The binder covers a varied surface on a bacterial polymerase beta nucleotidyltransferase domain-containing protein: a largely nonpolar helix face, a cluster of aspartates on neighboring strands and a loop, and an aromatic patch on another helix. The binder meets these with its second and third helices and its tail loop. Every structure and verdict on binding here comes from computation, not experiment.

Target sequence: MSEFLSTLPEEFQKDIYSAIEILKNAGCKEIFIFGSLVTGTYREDSDIDIAIKGCLPENYFALLGKLMTTLSRPVDLINLDREDPFSQYLEKEGDLYRVS

Starting binder: FSALAMRFLRIAREELGWTTDMLTALAEVIKALSESKRARGEDPDLTEAELEDLIRRLARHFKRRKRRAARYGGNDPLLNN

A model of the two together, with the target as the first chain:
């Protein structure tokens, strides 16, 4: 599917694919990664930074909890539908990479 | 919630000073983890180690959101009750 994802270390790839499955199964329409994984500045201990669209807002913390307990490294989850200033920054100027 | 989970919610409120919104988030994440464990056939009651780890991870999450709000000029309702 994505040649970009295949360039990442295997542990990051496993976590990203797990996150995609969890989020798609919950009905999220669009799934992105951002931050150091996209800019190439990641380190071994970097978070998996995820942004989503089209998910029910009441599911946010349940999804965060499932990601936190399933992935092998720290995760951050940004719901772009909130349209808070950081979400607006990510959509306008940030490096979002769509993975689903 | 188990008695242990209720004790940790109280700790977060009284000793860590978490807001009502942050406590709601913690309760939802505890519930999500418990349900995930049950789905895997595990004991849905969280241990003390699991609760401590969850609070640490959520505290980190809230800290990152606060820094972003300060940097990009936003208010995060979870941080401003």
């Amino acid at each position: 599917m994505s040649e970009f994802l295949s360039t990442l270390p295997e542990e990051f790839q496993k976590d990203i694919y797990s996150a995609i499955e969890i989020l798609k199964n919950a009905g999220c329409k669009e799934i992105f990664i951002f931050g150091s994984l996209v800019t190439g500045t990641y380190r071994e201990d970097s978070d998996i930074d995820i942004a989503i669209k089209g998910c029910l807002p009441e599911n946010y913390f349940a999804l965060l909890g499932k990601l936190m307990t399933t992935l092998s490294r720290p995760v951050d989850l940004i719901n772009l539908d909130r349209e808070d200033p950081f979400s607006q920054y990510l959509e306008k100027e940030g490096d979002l990479y769509r993975v689903s | 919630f188990s008695a242990l989970a209720m004790r940790f919610l109280r700790i977060a409120r009284e000793e860590l000073g978490w807001t009502t919104d942050m406590l709601t988030a913690l309760a939802e994440v505890i519930k999500a983890l418990s349900e995930s464990k049950r789905a895997r056939g595990e004991d849905p009651d969280l241990t003390e180690a699991e609760l401590e780890d969850l609070i640490r991870r959520l505290a980190r999450h809230f800290k990152r959101r606060k820094r972003r709000a300060a940097r990009y000029g936003g208010n995060d309702p979870l941080l401003n009750n």

Each variant makes one substitution in the current lead, initially the starting binder.

What does Leu78→Phe do in the binder's tail, where leucine rests against target Phe61?

Prediction: Predicted affinity is about the same, so leucine stays. The ring reaches target Tyr60 as well as Phe61, with no evident benefit.

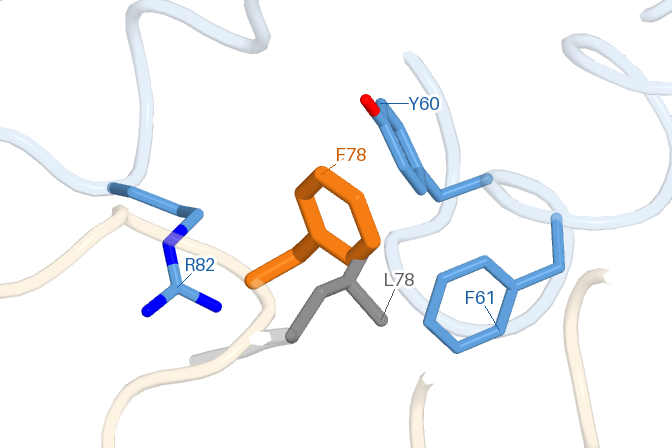
Leu78→Phe near target Tyr60, Phe61 and Arg82, with the old binder overlaid on the new pose, the old side chain gray, the new one orange and target residues blue. Throughout, dashed lines are the polar contacts of just the one model drawn; the discussion ignores those that don't recur across predictions.

Binder Ala32, in helix 2, only grazes target Ala62. How does Ala32→Leu fare?

Prediction: Predicted affinity decreases, and alanine is kept. No reliable binding geometry emerges, but leucine may be too bulky this close to the target helix.

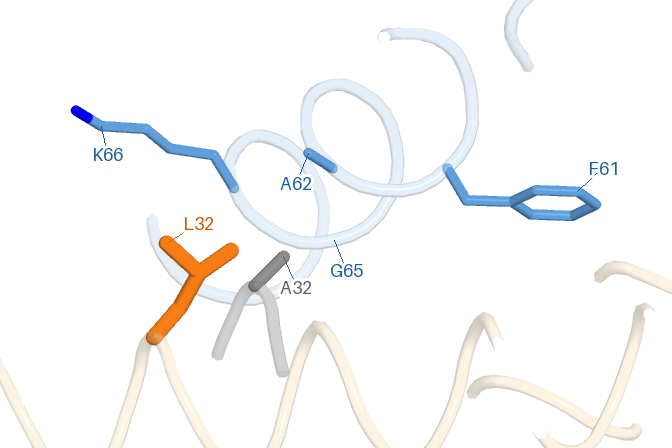
Ala32→Leu beside target Ala62, Gly65 and Lys66.

What about Val29→Tyr, where the binder's helix 2 lies against target Gly65?

Prediction: Predicted affinity falls sharply, and the binder cannot be placed with confidence. Glycine lets a neighboring helix come close, probably leaving room for valine but not for a large ring. Valine stays.

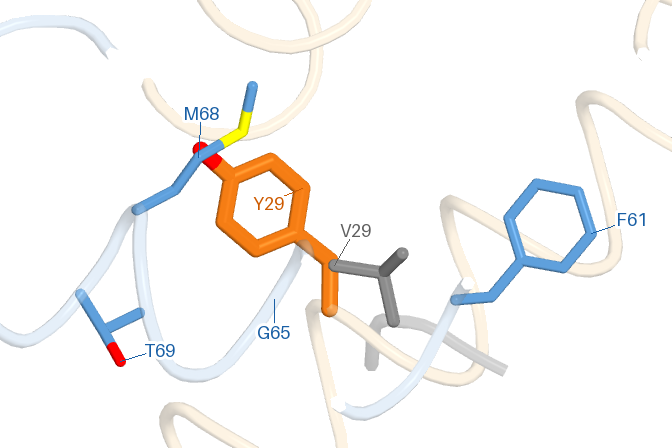
Val29→Tyr with target Phe61, Gly65, Met68 and Thr69.

On helix 3, binder Arg68 forms a salt bridge with target Asp76 and touches Phe86. What follows from Arg68→Phe?

Prediction: The substitution is predicted to diminish binding greatly and is set aside. Its contacts are uncertain. Phenylalanine might suit the aromatic neighbor, but it cannot replace the charge pairing, which is the likely cost.

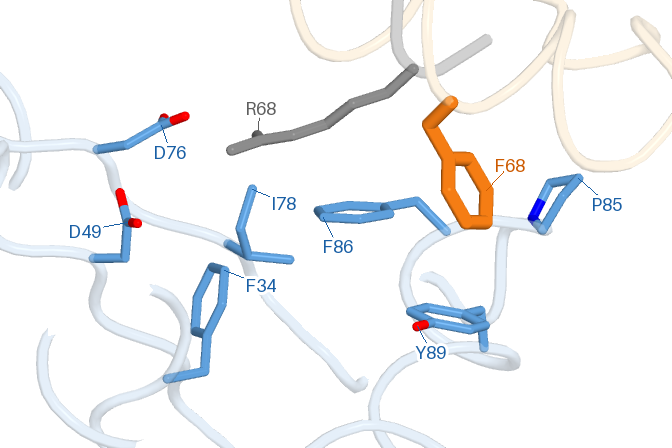
Arg68→Phe among target Asp76, Phe86 and Tyr89.

Binder Arg64, a turn earlier, pairs with target Asp47, Asp49 and Asp76. What is the effect of Arg64→Ala?

Prediction: Predicted affinity is lower, with no dependable model of the complex. A methyl group presumably leaves the acidic cluster short of a positive partner, and arginine is retained.

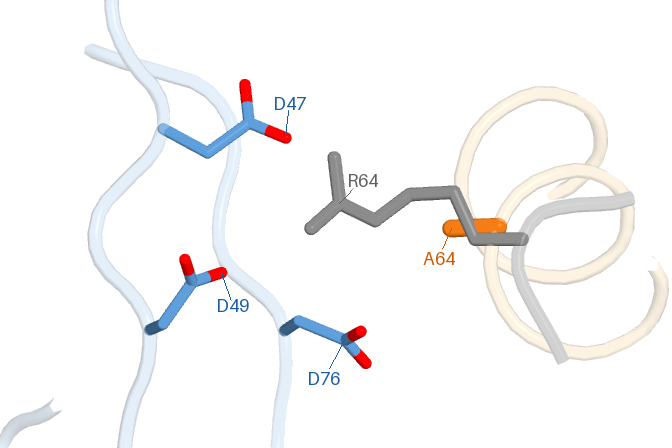
Arg64→Ala at target Asp47, Asp49 and Asp76.

Binder Arg57, also in helix 3, lies along target Met68 and hydrogen-bonds to its backbone. How does Arg57→Trp compare?

Prediction: Predicted affinity falls, so the current lead stands. The new arrangement is unresolved, though a rigid indole may fit poorly where a flexible chain can adapt.

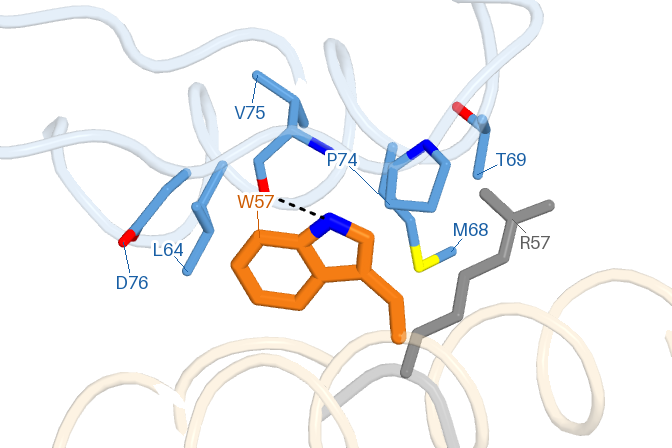
Arg57→Trp near target Met68, Thr69 and Pro74.

What happens with Tyr72→Met, where the binder's helix 3 meets target Pro85, Phe86 and Tyr89?

Prediction: Predicted affinity is far lower, and the binder finds no convincing position. This patch probably prefers a broad, flat ring to a flexible nonpolar chain. Tyrosine remains.

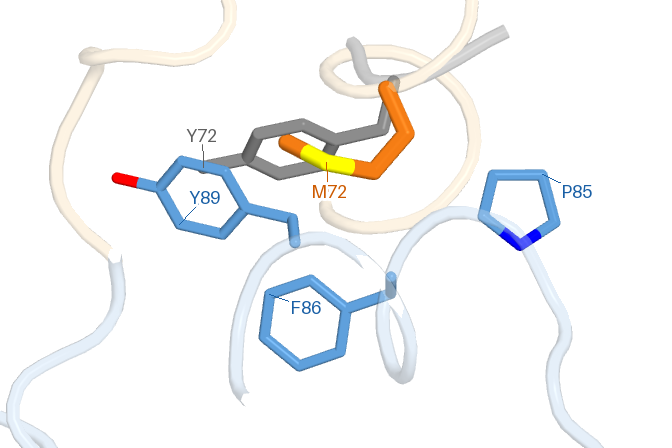
Tyr72→Met against target Pro85, Phe86 and Tyr89.

Binder Leu33 touches target Thr69 from helix 2. Does Leu33→Ile make a difference?

Prediction: Predicted affinity is essentially unchanged, and leucine stays. Isoleucine makes the same contact, suggesting that branching matters little here.

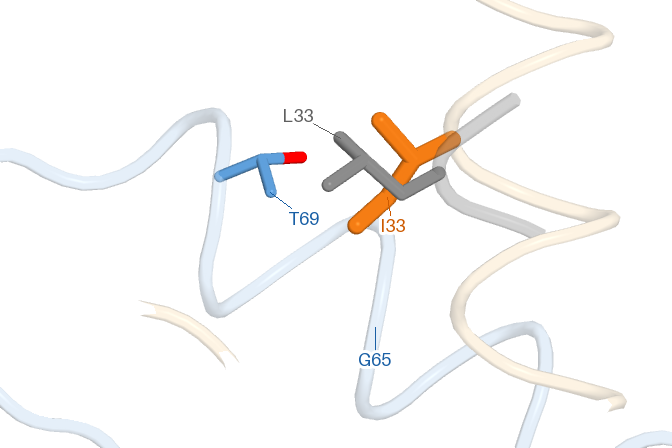
Leu33→Ile beside target Gly65 and Thr69.

What if Arg64→Phe puts a ring where the binder's arginine bridges target Asp47, Asp49 and Asp76?

Prediction: Predicted affinity decreases steeply, and arginine is kept. No trustworthy pose results. Like alanine, phenylalanine removes the charge, and it may also crowd carboxylates that need water or a polar partner.

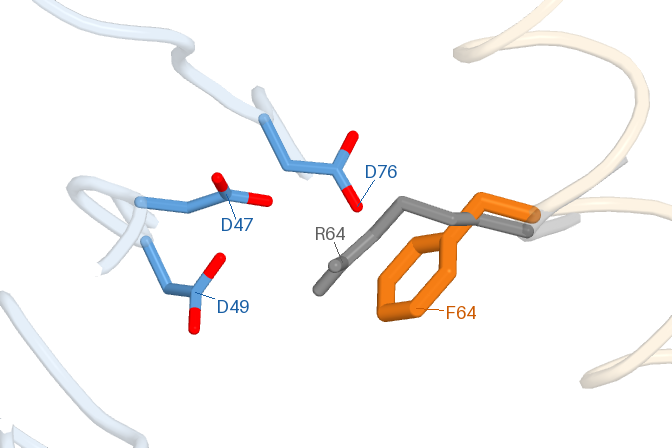
Arg64→Phe at target Asp47, Asp49 and Asp76.

Binder Asp21, early in helix 2, has no consistent contact with the target. What comes of Asp21→Asn?

Prediction: Predicted affinity rises greatly, and this variant becomes the current lead. Binder Asn21 and Thr24 now touch target Phe61, and binder Glu28 reaches target Ala62. Binder His61 trades its hydrogen bonds to target Tyr60 and Asp76 for one to the Val75 backbone, while binder Leu33 loses target Thr69. A neutral amide is probably easier than a carboxylate to settle against an aromatic ring.

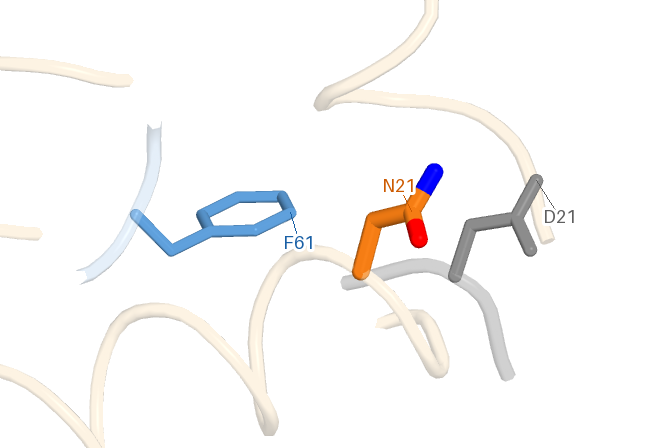
Asp21→Asn next to target Phe61.

Besides bonding to that backbone, binder His61 in helix 3 sits against target Leu64 and Asp76. Where does His61→Phe lead?

Prediction: The substitution is predicted to boost binding and is carried forward. Phenylalanine keeps both packing partners without the hydrogen bond, and binder Arg57 stops packing against target Met68. A more hydrophobic ring may suit target Leu64 well enough to outweigh these losses.

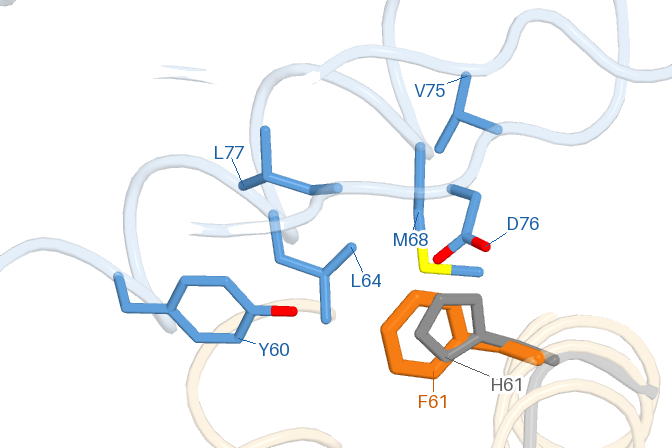
His61→Phe among target Tyr60, Leu64, Val75 and Asp76.

Binder Leu58 contacts target Met68 from helix 3. How does Leu58→Val turn out?

Prediction: Predicted affinity increases, and valine joins the current lead. It only brushes Met68, but binder Val29 gains target Met68 and Thr69, and binder Ala32 also reaches Thr69. The shorter side chain seems to let helix 2 settle closer.

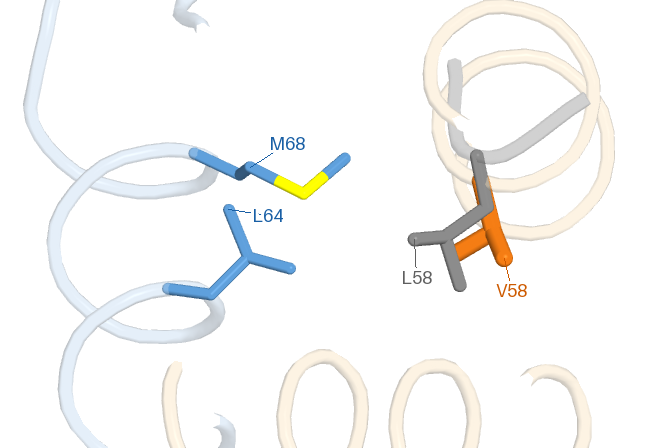
Leu58→Val near target Leu64 and Met68.

In helix 2, binder Thr24 leans on target Phe61. What does Thr24→His bring?

Prediction: Predicted affinity holds about level, so threonine stays. Histidine touches the same ring and apparently offers nothing extra.

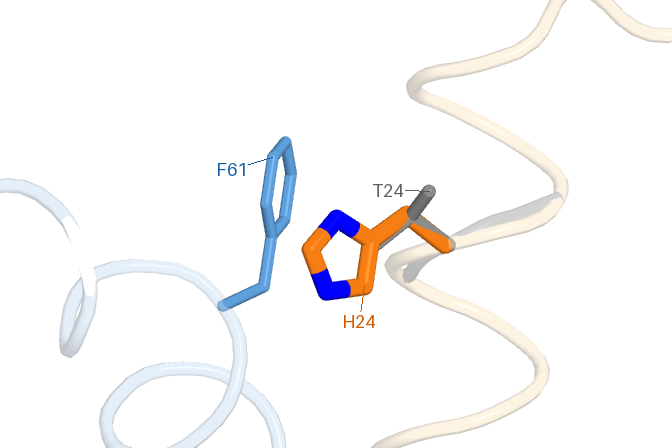
Thr24→His beside target Phe61.

The binder's own Phe61 lies against target Leu64 and Asp76. What is the result of Phe61→Asp?

Prediction: Predicted affinity is much lower, and phenylalanine is retained. The new carboxylate sits near target Asp76, so repulsion and lost nonpolar packing are likely causes. Binder Arg64 now packs against that aspartate but loses its salt bridge to target Asp49. Binder Arg65 loses a bridge to target Asp76, and binder Val29 leaves target Thr69.

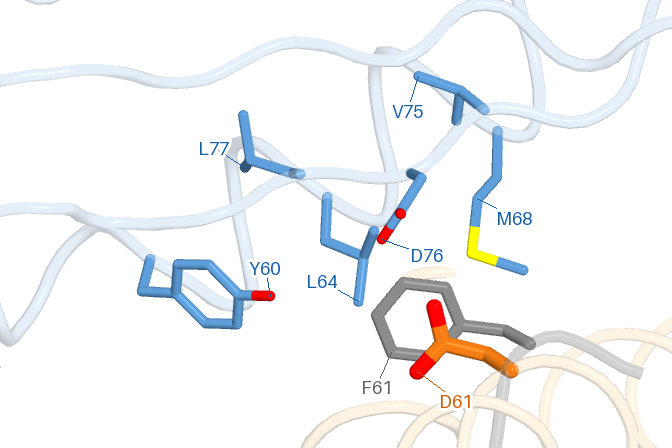
Binder Phe61→Asp among target Tyr60, Leu64, Val75 and Asp76.

What about Pro77→Tyr in the binder's tail, where proline touches target Arg82 and Asp84?

Prediction: There is little change in predicted affinity, and proline stays. Tyrosine keeps only the Arg82 contact, and binder Val29 loses target Thr69. The contacts do not explain why these losses are tolerated.

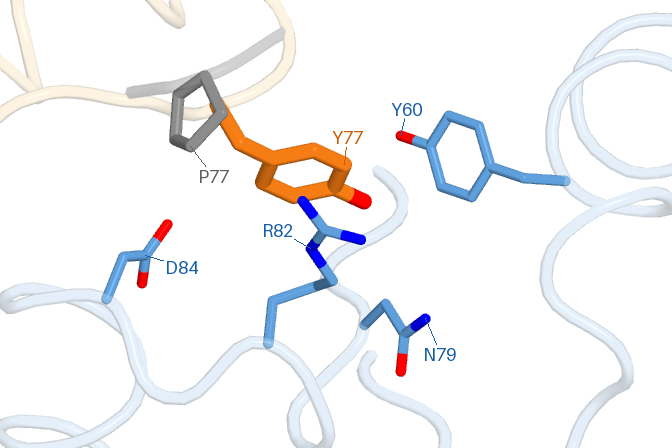
Pro77→Tyr near target Tyr60, Asn79, Arg82 and Asp84.

Binder Arg57 still hydrogen-bonds to the backbone of target Met68. How does Arg57→Thr fare?

Prediction: Predicted affinity is similar, leaving the current lead in place. Binder Thr57 and Phe61 both pack against target Met68, while binder Val29 loses target Thr69. Packing may offset the missing hydrogen bond, which suggests that tryptophan's problem is bulk.

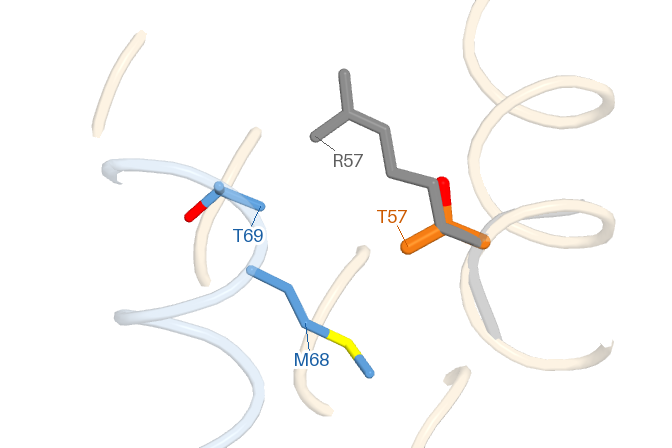
Arg57→Thr beside target Met68 and Thr69.

In the current lead, binder Leu33 again touches target Thr69. What does Leu33→Tyr do?

Prediction: Predicted affinity barely moves, and leucine is kept. Tyrosine maintains the Thr69 contact, though binder Val29 loses it. As with isoleucine, the position appears to accept a different shape.

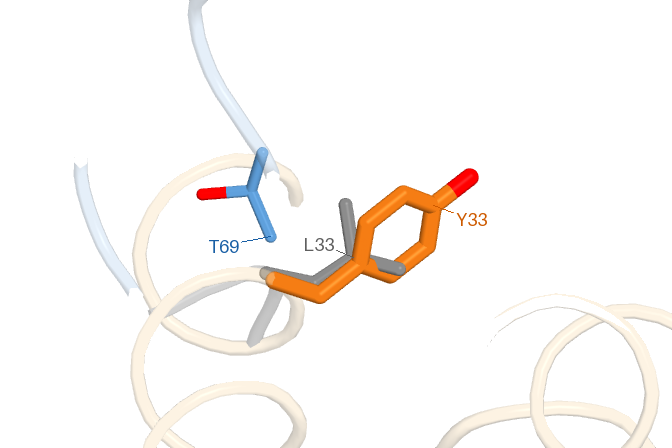
Leu33→Tyr against target Thr69.

Binder Val58 makes only glancing contact with target Met68. What happens with Val58→Tyr?

Prediction: Predicted affinity falls a long way, so valine stays. Tyrosine packs against Met68, but binder Glu28, Val29 and Ala32 lose target Ala62, Met68 and Thr69, respectively. Binder Arg65 also comes near the like-charged target Arg82. The ring probably props helix 2 away, consistent with valine ranking above leucine.

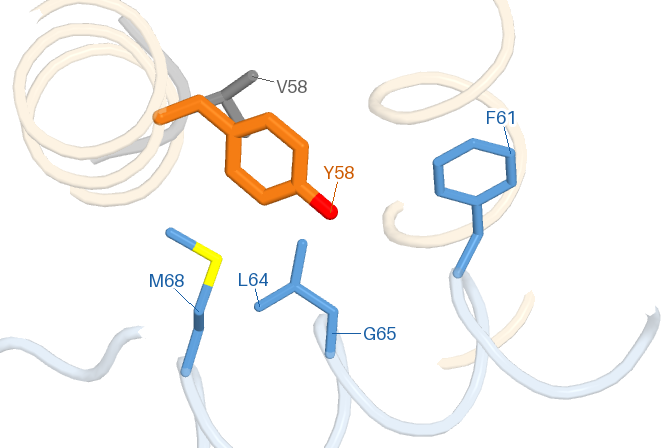
Val58→Tyr among target Phe61, Leu64, Gly65 and Met68.

The best design overall carries Asp21→Asn, His61→Phe and Leu58→Val. Its predicted affinity is far higher than the starting binder's, and its interface is modelled with confidence.

Final binder: FSALAMRFLRIAREELGWTTNMLTALAEVIKALSESKRARGEDPDLTEAELEDLIRRVARFFKRRKRRAARYGGNDPLLNN

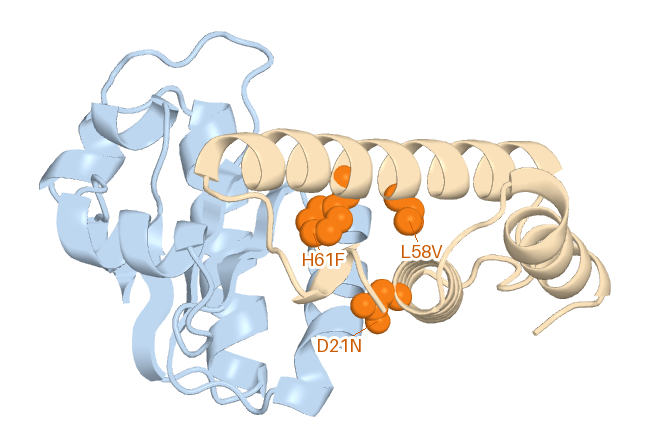
The final complex, with the target pale blue, the binder pale orange and the side chains changed by Asp21→Asn, Leu58→Val and His61→Phe as orange spheres.

Against this target, the predictions favor a close fit along its nonpolar helix. Binder Asn21, Thr24, Ala25, Glu28 and Leu78 surround target Phe61, with a neutral amide preferred to an acid at position 21. Compact side chains at binder positions 29, 32 and 58 suit the surface around target Gly65, Met68 and Thr69, and a nonpolar ring at binder position 61 suits target Leu64.

They also favor positive charge facing the target's aspartates, supplied by binder Arg64 and Arg68 along with the untested Arg60 and Arg65, and tyrosine at binder position 72 against target Phe86 and Tyr89. Binder positions 24, 33, 77 and 78 tolerate the alternatives tried. The predictions argue against bulky side chains at binder positions 29, 32 and 58, tryptophan at 57, an acid at 61, and giving up the arginines at 64 and 68 or the ring at 72.